# Side-chain swaps in an antibody Fv against an Ilyobacter head decoration protein

The target is a head decoration protein from Ilyobacter.

Target sequence: MGEVIKPDELFNGLQGVVVAGEIELPAGEWKRGTLLGKVNGAYNLLGATDYPASSVDCILADEITLAEAGKAVAYFSGEFNSEKLIVDPSIEISDVVDHARKLQIFIG

Starting Fv, with the heavy chain (HC) and light chain (LC) each numbered sequentially: VH: EVQLVESGGGLVQPGGSLRLSCAASGFTFSDHLMNWVRQAPGKGLEWVGFILSKSFGGTTEYSTSVKGRFTISRDNSKNTLYLQMNSLRAEDTAVYYCAREIVTEGEAFWGQGTLVTVSS VL: DIQMTQSPSSLSASVGDRVTITCRASSSILSLHWYQQKPGKAPKLLIYDISKLQSGVPSRFSGSGSGTDYTLTISSLQPEDFATYYCQQNYRAPRTFGQGTKLEIK

Computed backbone of the complex, before any changes:
């Protein structure tokens, strides 16, 4: 459930045009601000097995719990606060920045 | 009132260099992502590259046609965007526009352009 | 790079006509802008983010589309609408433009 009343801390500074779309995620508990990789058309936590930092594709827009694979909303561009983004512990946000910039996902 | 004014265009020989400037006013320049876009005479628009705002370290991205030859920079204390063009080719002949990135509510601001002609 | 292909490259139309210009992306995109450009002038933003009308742009302009196929529609053409129109995908860098559609008076 995001902090509906609070300022949206996921975004950083002036908001440019934010591009959103639907993706399919595996079953699991997924938090808003999770960086997602795309490998062979499938999304998962960035930094998880087979999802290196270079596979970054989007950011989960809303917290969601999926009993089975299902649809979720993700952001495909925008200006994001690095302190609110989530990756697998095996990688650092700093590993993602240059890859994400080519997608027009700006992390600061 | 937002204004963007390009300058520094002119005639240059192939292999030469030229530096364009874009003077910004009427907004907090350092907070904005800035673009260069060009248009060859009688042709369509081509995105050249962008530079991120101060908050994102001012890093840059370029089109493949200019990468390695052109460098975008900014001086936030002077509210000025720059385009350094090296190893110029005839196909770089164009009007060069600076443009402020579209923000929430869709306001786009473009300069009037400055002409660069690359010819012997 | 994502290539943008506009159709038609040019067309002639009369005042009052309904005009549709299409833009096709080489792969699926989520963001696209439409610009109008008159000779000797900088481009003017009409539609941003597929369907959002820029402030001060007449409501006869509209945008729609998804996936790879996008349209700009002018519902009743006016004399001031004769110009060249460009789409631009703003989903992935490089932020590629279509080649343009020249709209001329018949």
């Amino acid at each position: 459930m995001g902090e509906v009343i609070k300022p949206d801390e996921l975004f950083n500074g002036l908001q440019g045009v934010v591009v959103a779309g639907e993706i399919e995620l595996p079953a699991g508990e997924w938090k808003r601000g999770t960086l997602l990789g795309k490998v062979n058309g499938a999304y998962n936590l960035l930094g998880a097995t087979d999802y290196p930092a270079s596979s970054v594709d989007c950011i989960l827009a809303d917290e969601i719990t999926l009993a089975e694979a299902g649809k979720a909303v993700a952001y495909f561009s925008g200006e994001f606060n690095s302190e609110k983004l989530i990756v697998d512990p095996s990688i650092e946000i700093s590993d993602v920045v240059d890859h994400a910039r080519k997608l027009q996902i700006f992390i600061g | 009132e937002v204004q963007l004014v390009e300058s520094g265009g002119g005639l240059v020989q192939p292999g030469g260099s030229l530096r364009l400037s874009c003077a910004a006013s009427g907004f907090t320049f350092s907070d904005h992502l800035m673009n260069w876009v060009r248009q060859a005479p009688g042709k369509g628009l081509e995105w050249v590259g962008f530079i991120l705002s101060k908050s994102f370290g001012g890093t840059t991205e370029y089109s493949t046609s200019v990468k390695g030859r052109f460098t975008i920079s900014r001086d936030n204390s002077k509210n000025t965007l720059y385009l350094q063009m090296n190893s110029l080719r005839a196909e770089d002949t164009a009007v060069y526009y600076c443009a402020r990135e579209i923000v929430t509510e869709g306001e786009a601001f473009w300069g009037q352009g400055t002409l660069v002609t690359v010819s012997s | 790079d994502i290539q943008m292909t506009q159709s038609p490259s040019s067309l002639s139309a009369s005042v009052g006509d309904r005009v549709t210009i299409t833009c096709r992306a080489s792969s699926s995109i989520l963001s696209l802008h439409w610009y109008q450009q008159k000779p000797g002038k900088a481009p003017k933003l009409l539609i941003y983010d597929i369907s959002k009308l820029q402030s001060g742009v007449p409501s006869r302009f509209s945008g729609s589309g998804s996936g790879t196929d996008y349209t700009l529609t002018i519902s009743s053409l006016q004399p001031e609408d004769f110009a060249t129109y460009y789409c631009q995908q703003n989903y992935r860098a490089p932020r590629t433009f279509g080649q343009g559609t020249k709209l001329e008076i018949k």

All structures and outcomes here are computed rather than measured, and come from evaluating the interface of a predicted complex.

## Round 1: HC L33G and HC L52R

Swapping in HC L33G and HC L52R together is predicted to be deleterious. In the starting design, HC L33 in CDR-H1 and HC L52 in CDR-H2 both rest against target F106, and HC L52 also meets target R101. The variant cannot be placed reliably on the target, so its contacts are unknown.

Glycine removes a hydrophobic side chain from beside the aromatic ring, while arginine brings a positive charge toward target R101. Either could be responsible. The starting design remains the current lead.

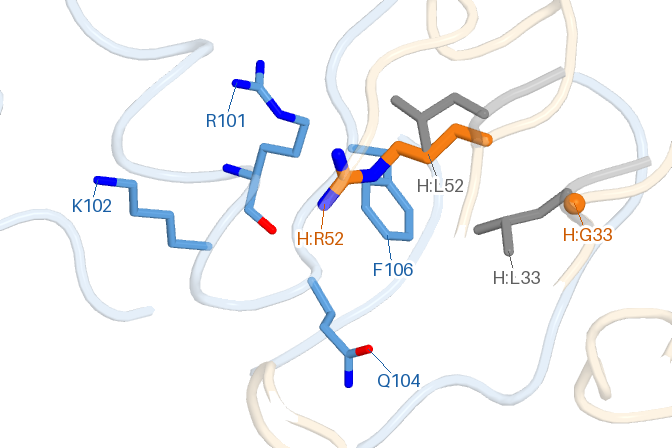
HC L33G and HC L52R are overlaid on the earlier pose near target R101, K102, Q104 and F106, with old side chains in gray, new ones in orange and target residues in blue. In every panel, a dashed line is a polar contact in that particular model; only those that persist from model to model count as bonds in the text.

## Round 2: HC L52V and HC S55D

The pair HC L52V and HC S55D is also predicted to be deleterious, and is dropped. In the current lead, HC L52 lies against target R101 and F106, while HC S55, in the same loop, only grazes target G108.

No dependable model of the new complex emerges. Valine is hydrophobic but shorter than leucine, so it may fall short of those partners. Aspartate may also be unwelcome near acidic target E79, but the two effects cannot be separated.

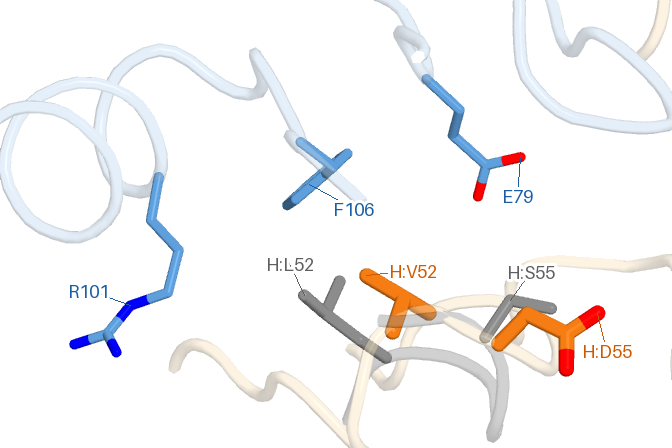
HC L52V and HC S55D are shown with target E79, R101 and F106.

## Round 3: HC F56V

On its own, HC F56V is predicted to be deleterious. The ring of HC F56 in CDR-H2 spreads across target N12, E79, F106, I107 and G108. With valine there, the position of the Fv on the target becomes uncertain. The starting design seems to depend on the broad surface that the ring offers, and phenylalanine stays.

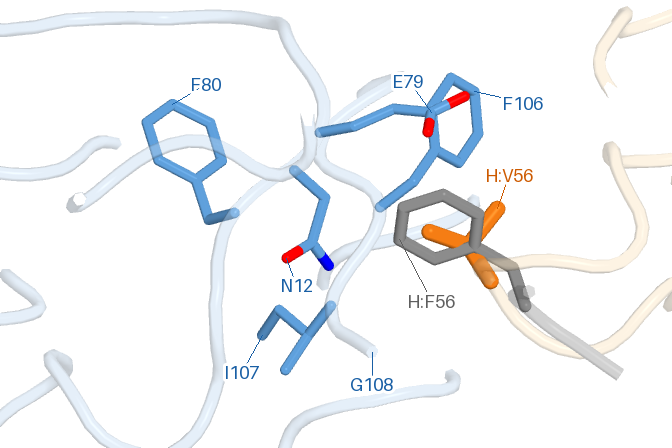
HC F56V appears among target N12, E79, F80, F106, I107 and G108.

## Round 4: HC D31E and HC V103L

For HC D31E with HC V103L, the predicted effect is deleterious. Both original residues sit at the margin of the interface: HC D31 in CDR-H1 brushes target L14, and HC V103 in CDR-H3 just reaches target Q15 and G16.

The swaps conserve charge and hydrophobicity, yet the variant has no trustworthy placement. Such faint contacts do not explain the result. Neither swap is kept.

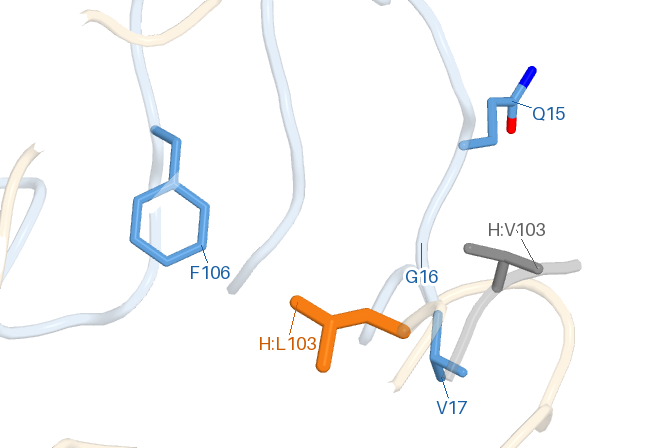
HC V103L is superimposed on the earlier pose beside target Q15, G16, V17 and F106.

## Round 5: LC L30V and LC Y91N

Combining LC L30V with LC Y91N is predicted to be deleterious. LC L30 in CDR-L1 nestles against a hydrophobic patch formed by target V19 and F76. LC Y91 in CDR-L3 makes only glancing contact with target F76, L103 and Q104.

Both replacements are smaller, so they may leave this largely nonpolar surface less well covered, although the modelled complex is too uncertain to confirm it. The current lead is unchanged.

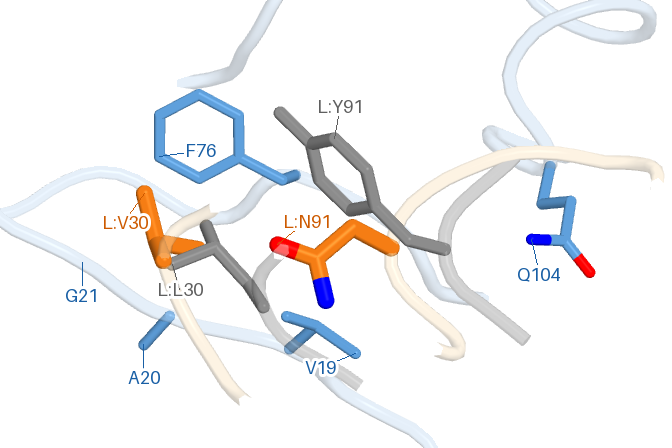
LC L30V and LC Y91N are drawn with target V19, A20, G21, F76 and Q104.

## Round 6: HC S55I and LC N90D

Together, HC S55I and LC N90D are predicted to be strongly beneficial. Where HC S55 grazes target G108, the new isoleucine lightly touches target N12 and G13. In CDR-L3, LC N90 has a backbone hydrogen bond to target Q104, whereas the aspartate hardly meets that residue. LC R95 also loses its packing against target Q104.

These contacts do not account for so large a gain. The branched isoleucine might help settle CDR-H2, but neither swap is tested alone, so neither can take the credit. Both enter the current lead.

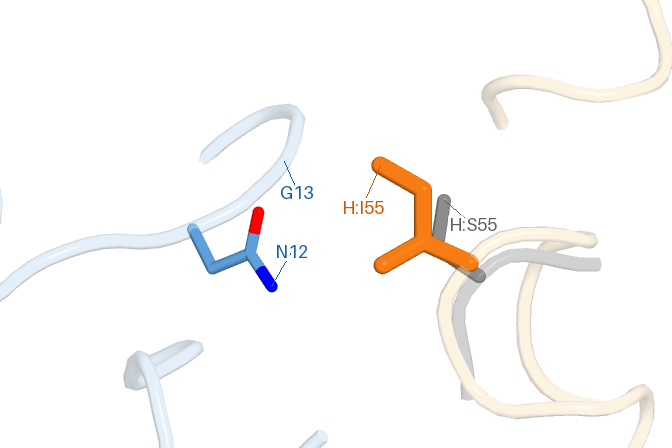
HC S55I is shown next to target N12 and G13.

## Round 7: HC T59E and LC D90S

A strongly deleterious effect is predicted for HC T59E with LC D90S. In the current lead, HC T59 in CDR-H2 leans on target R101, and LC D90 is only just in touch with target Q104.

Glutamate beside an arginine might suggest a salt bridge, but the variant yields no reliable structure in which to look for one. Framework residue HC E61 already pairs with target R101 in the starting design, so another acid may crowd it. The serine could equally contribute, and both swaps are discarded.

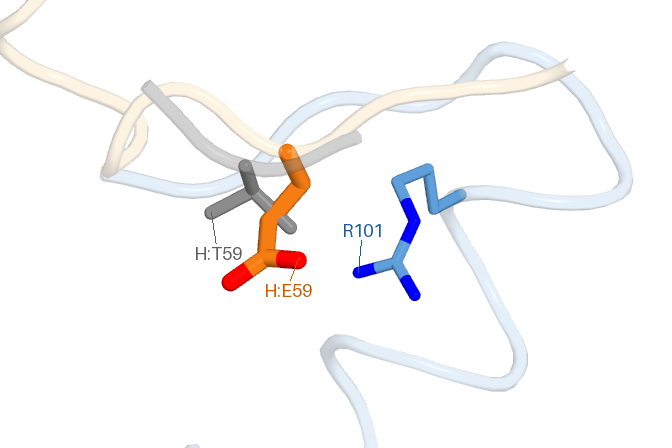
HC T59E is drawn beside target R101.

## Round 8: HC T104F and LC R92I

HC T104F and LC R92I, made together, are predicted to be strongly deleterious. HC T104 in CDR-H3 hydrogen-bonds to the backbone of target Q15 through both its main chain and its side chain. LC R92 in CDR-L3 forms a salt bridge with target D57 and lies along target L103.

How the variant would sit is unresolved, but phenylalanine has no hydroxyl and isoleucine has no charge. Losing either polar interaction could plausibly explain the result, so added hydrophobicity looks like a poor trade here. The current lead stands.

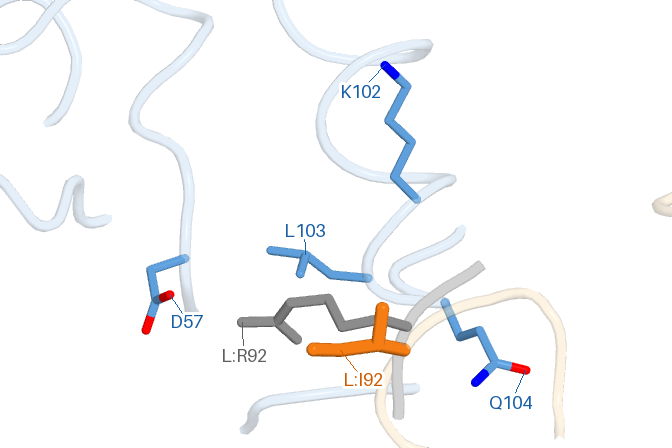
LC R92I appears with target D57, K102, L103 and Q104.

## Round 9: LC A93I

The single swap LC A93I is predicted to be beneficial. LC A93 in CDR-L3 rests on target K102, and their backbones share a hydrogen bond. Isoleucine preserves both interactions and extends the packing to target Q104.

The likely reason for the gain is that the larger side chain fills available space without disturbing the main-chain pairing. LC I93 joins the current lead.

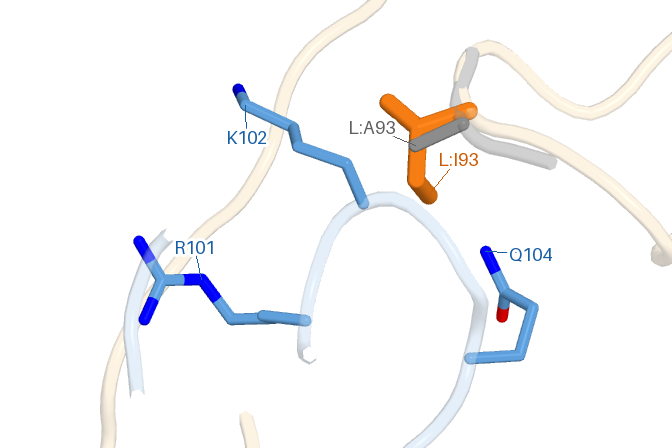
LC A93I is shown with target R101, K102 and Q104.

## Round 10: HC L52R and LC L30G

Pairing HC L52R with LC L30G is predicted to be strongly deleterious, and neither is carried forward. In the current lead, HC L52 contacts target F106, and LC L30 covers target V19 and F76. The variant cannot be positioned with any confidence.

As in round 1, one leucine gives way to a charge and another to glycine, this time probably disrupting separate hydrophobic patches. HC L52R is common to both rounds, but its own share of the cost is unknown.

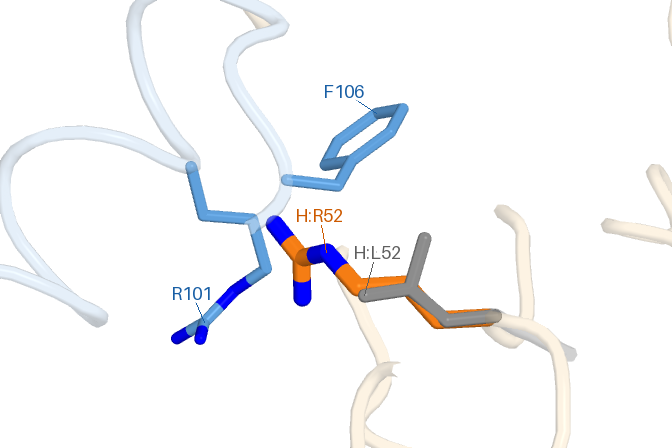
HC L52R is laid over the earlier pose near target R101 and F106.

## Round 11: HC H32W

The prediction for HC H32W is deleterious. Histidine at this CDR-H1 position sits against target L14, and tryptophan does the same without finding another partner. The contacts leave the loss unexplained, though the larger ring may simply fit less comfortably. Histidine is retained.

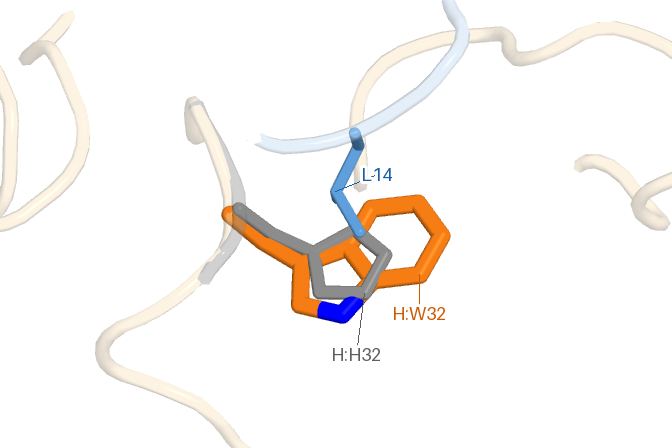
HC H32W is shown beside target L14.

## Round 12: HC F56V

Made on the current lead, HC F56V is predicted to be neutral. Valine gives up the ring's contact with target N12 but still meets target E79, F106, I107 and G108. Nearby, HC I55 now settles against target G13, and HC T59 gains a hydrogen bond to target R101.

The same swap is deleterious in round 3, before HC S55I, LC N90D and LC A93I are present. The neighbors appear to compensate in this background, which suggests that the value of a side chain depends on the rest of the interface. With no improvement, the current lead keeps HC F56.

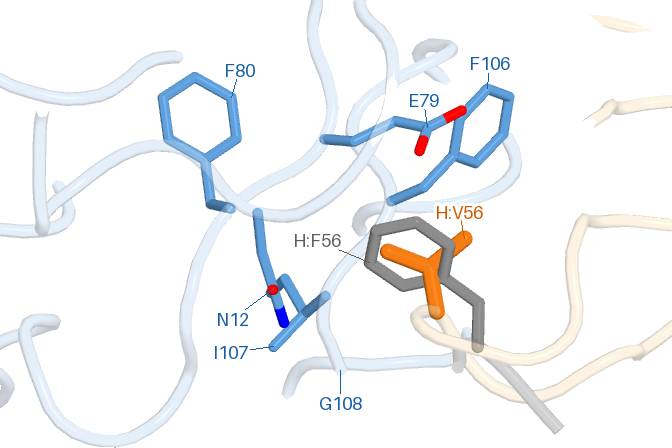
HC F56V is drawn with target N12, E79, F80, F106, I107 and G108.

## Round 13: LC D49H and LC D90N

Introducing LC D49H along with LC D90N is predicted to be beneficial. LC D49 in CDR-L2 contacts target V17, and histidine reaches both V17 and V19 of the target. LC D90N restores the starting asparagine, replacing a faint touch on target Q104 with backbone and side-chain hydrogen bonds.

A mostly uncharged ring should suit valines better than a carboxylate does, and an amide can both donate and accept hydrogen bonds with glutamine. Either swap may supply the gain, and both enter the current lead. The reversal also cautions against assuming that LC N90D is itself helpful in round 6.

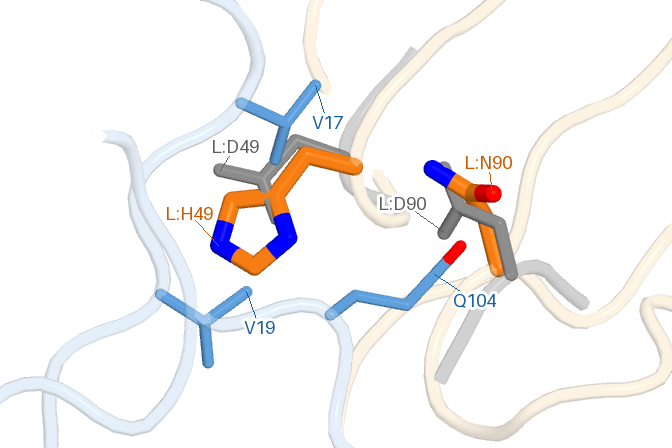
LC D49H and LC D90N appear with target V17, V19 and Q104.

## Round 14: HC F56Y and LC Y91R

HC F56Y plus LC Y91R is predicted to be deleterious. HC Y56 adds a hydrogen bond to target E79 and keeps the phenylalanine's packing, except with target N12. LC Y91 only skims target L103 and Q104, whereas arginine forms a salt bridge with target D57, lies against target F76 and L103, and hydrogen-bonds to their backbones. Meanwhile, LC L30 loses contact with target V19.

The new polar interactions may fail to repay the lost packing and the cost of stripping water from polar groups. Target D57 also already has a partner in LC R92. Both swaps are set aside.

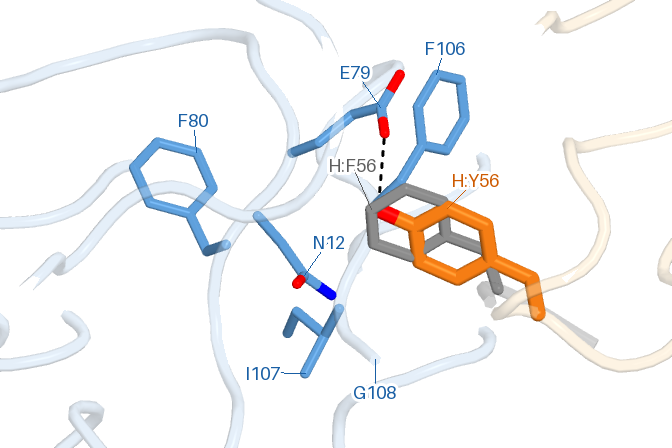
HC F56Y is shown among target N12, E79, F80, F106, I107 and G108.

## Round 15: HC V103I

A neutral result is predicted for HC V103I. In the current lead, HC V103 rests against target L14, and isoleucine does likewise. Neighboring HC T104 picks up a hydrogen bond to the backbone of target G16, but this brings no clear overall gain. The extra methyl group seems to be merely tolerated, and valine stays.

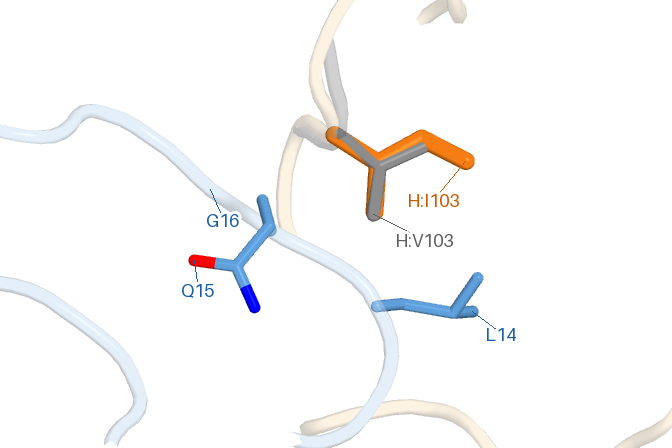
HC V103I is drawn near target L14, Q15 and G16.

## The resulting design

The best design overall is the lead from round 13. It differs from the start by HC S55I, LC D49H and LC A93I, with LC position 90 back at asparagine. Its interface is modelled with confidence and is predicted to be far better than the starting one.

Final sequence: VH: EVQLVESGGGLVQPGGSLRLSCAASGFTFSDHLMNWVRQAPGKGLEWVGFILSKIFGGTTEYSTSVKGRFTISRDNSKNTLYLQMNSLRAEDTAVYYCAREIVTEGEAFWGQGTLVTVSS VL: DIQMTQSPSSLSASVGDRVTITCRASSSILSLHWYQQKPGKAPKLLIYHISKLQSGVPSRFSGSGSGTDYTLTISSLQPEDFATYYCQQNYRIPRTFGQGTKLEIK

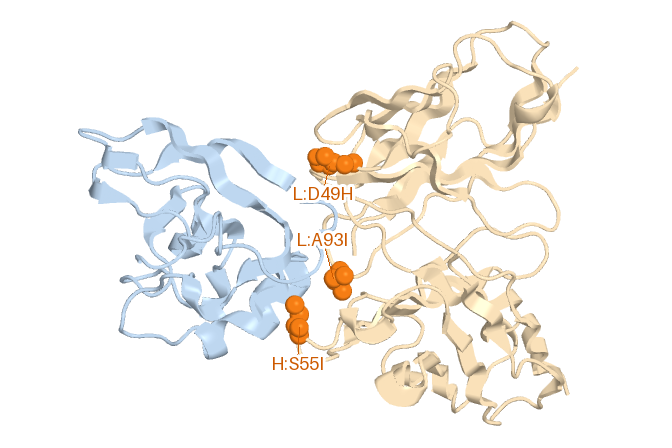
The whole final complex shows the target in pale blue and the Fv in pale orange, with side chains that differ from the start as orange spheres.

## What this target wants from a binder

The predictions favor hydrophobic cover for target F106, supplied by HC L33, HC F50, HC L52 and HC F56. Valine can stand in at HC position 56 in an improved background, though not in the starting one. They also favor designs carrying HC I55, although its contacts do not show why. On the patch formed by target V17, V19 and F76, the preferred design has LC L30 and LC H49. Beside target L14, HC H32 does better than tryptophan, while valine and isoleucine serve about equally at HC position 103.

The favored polar contacts are specific. LC R92 offers a positive charge to target D57, and HC E61 offers a negative one to target R101 and K102. HC T104 hydrogen-bonds to the backbone of target Q15, and LC N90 and LC R95 hydrogen-bond to target Q104. The one gain traced to a single swap comes from LC I93, a larger aliphatic residue that reaches target Q104 while keeping its backbone bond to target K102.

The predictions disfavor combinations that shrink or charge the interface leucines, or that replace HC T104 and LC R92 with hydrophobic residues. They also give no support to combinations that add a charge where the target's opposite charge already has a partner. These warnings come from paired swaps, so they apply most firmly to the pairs tried.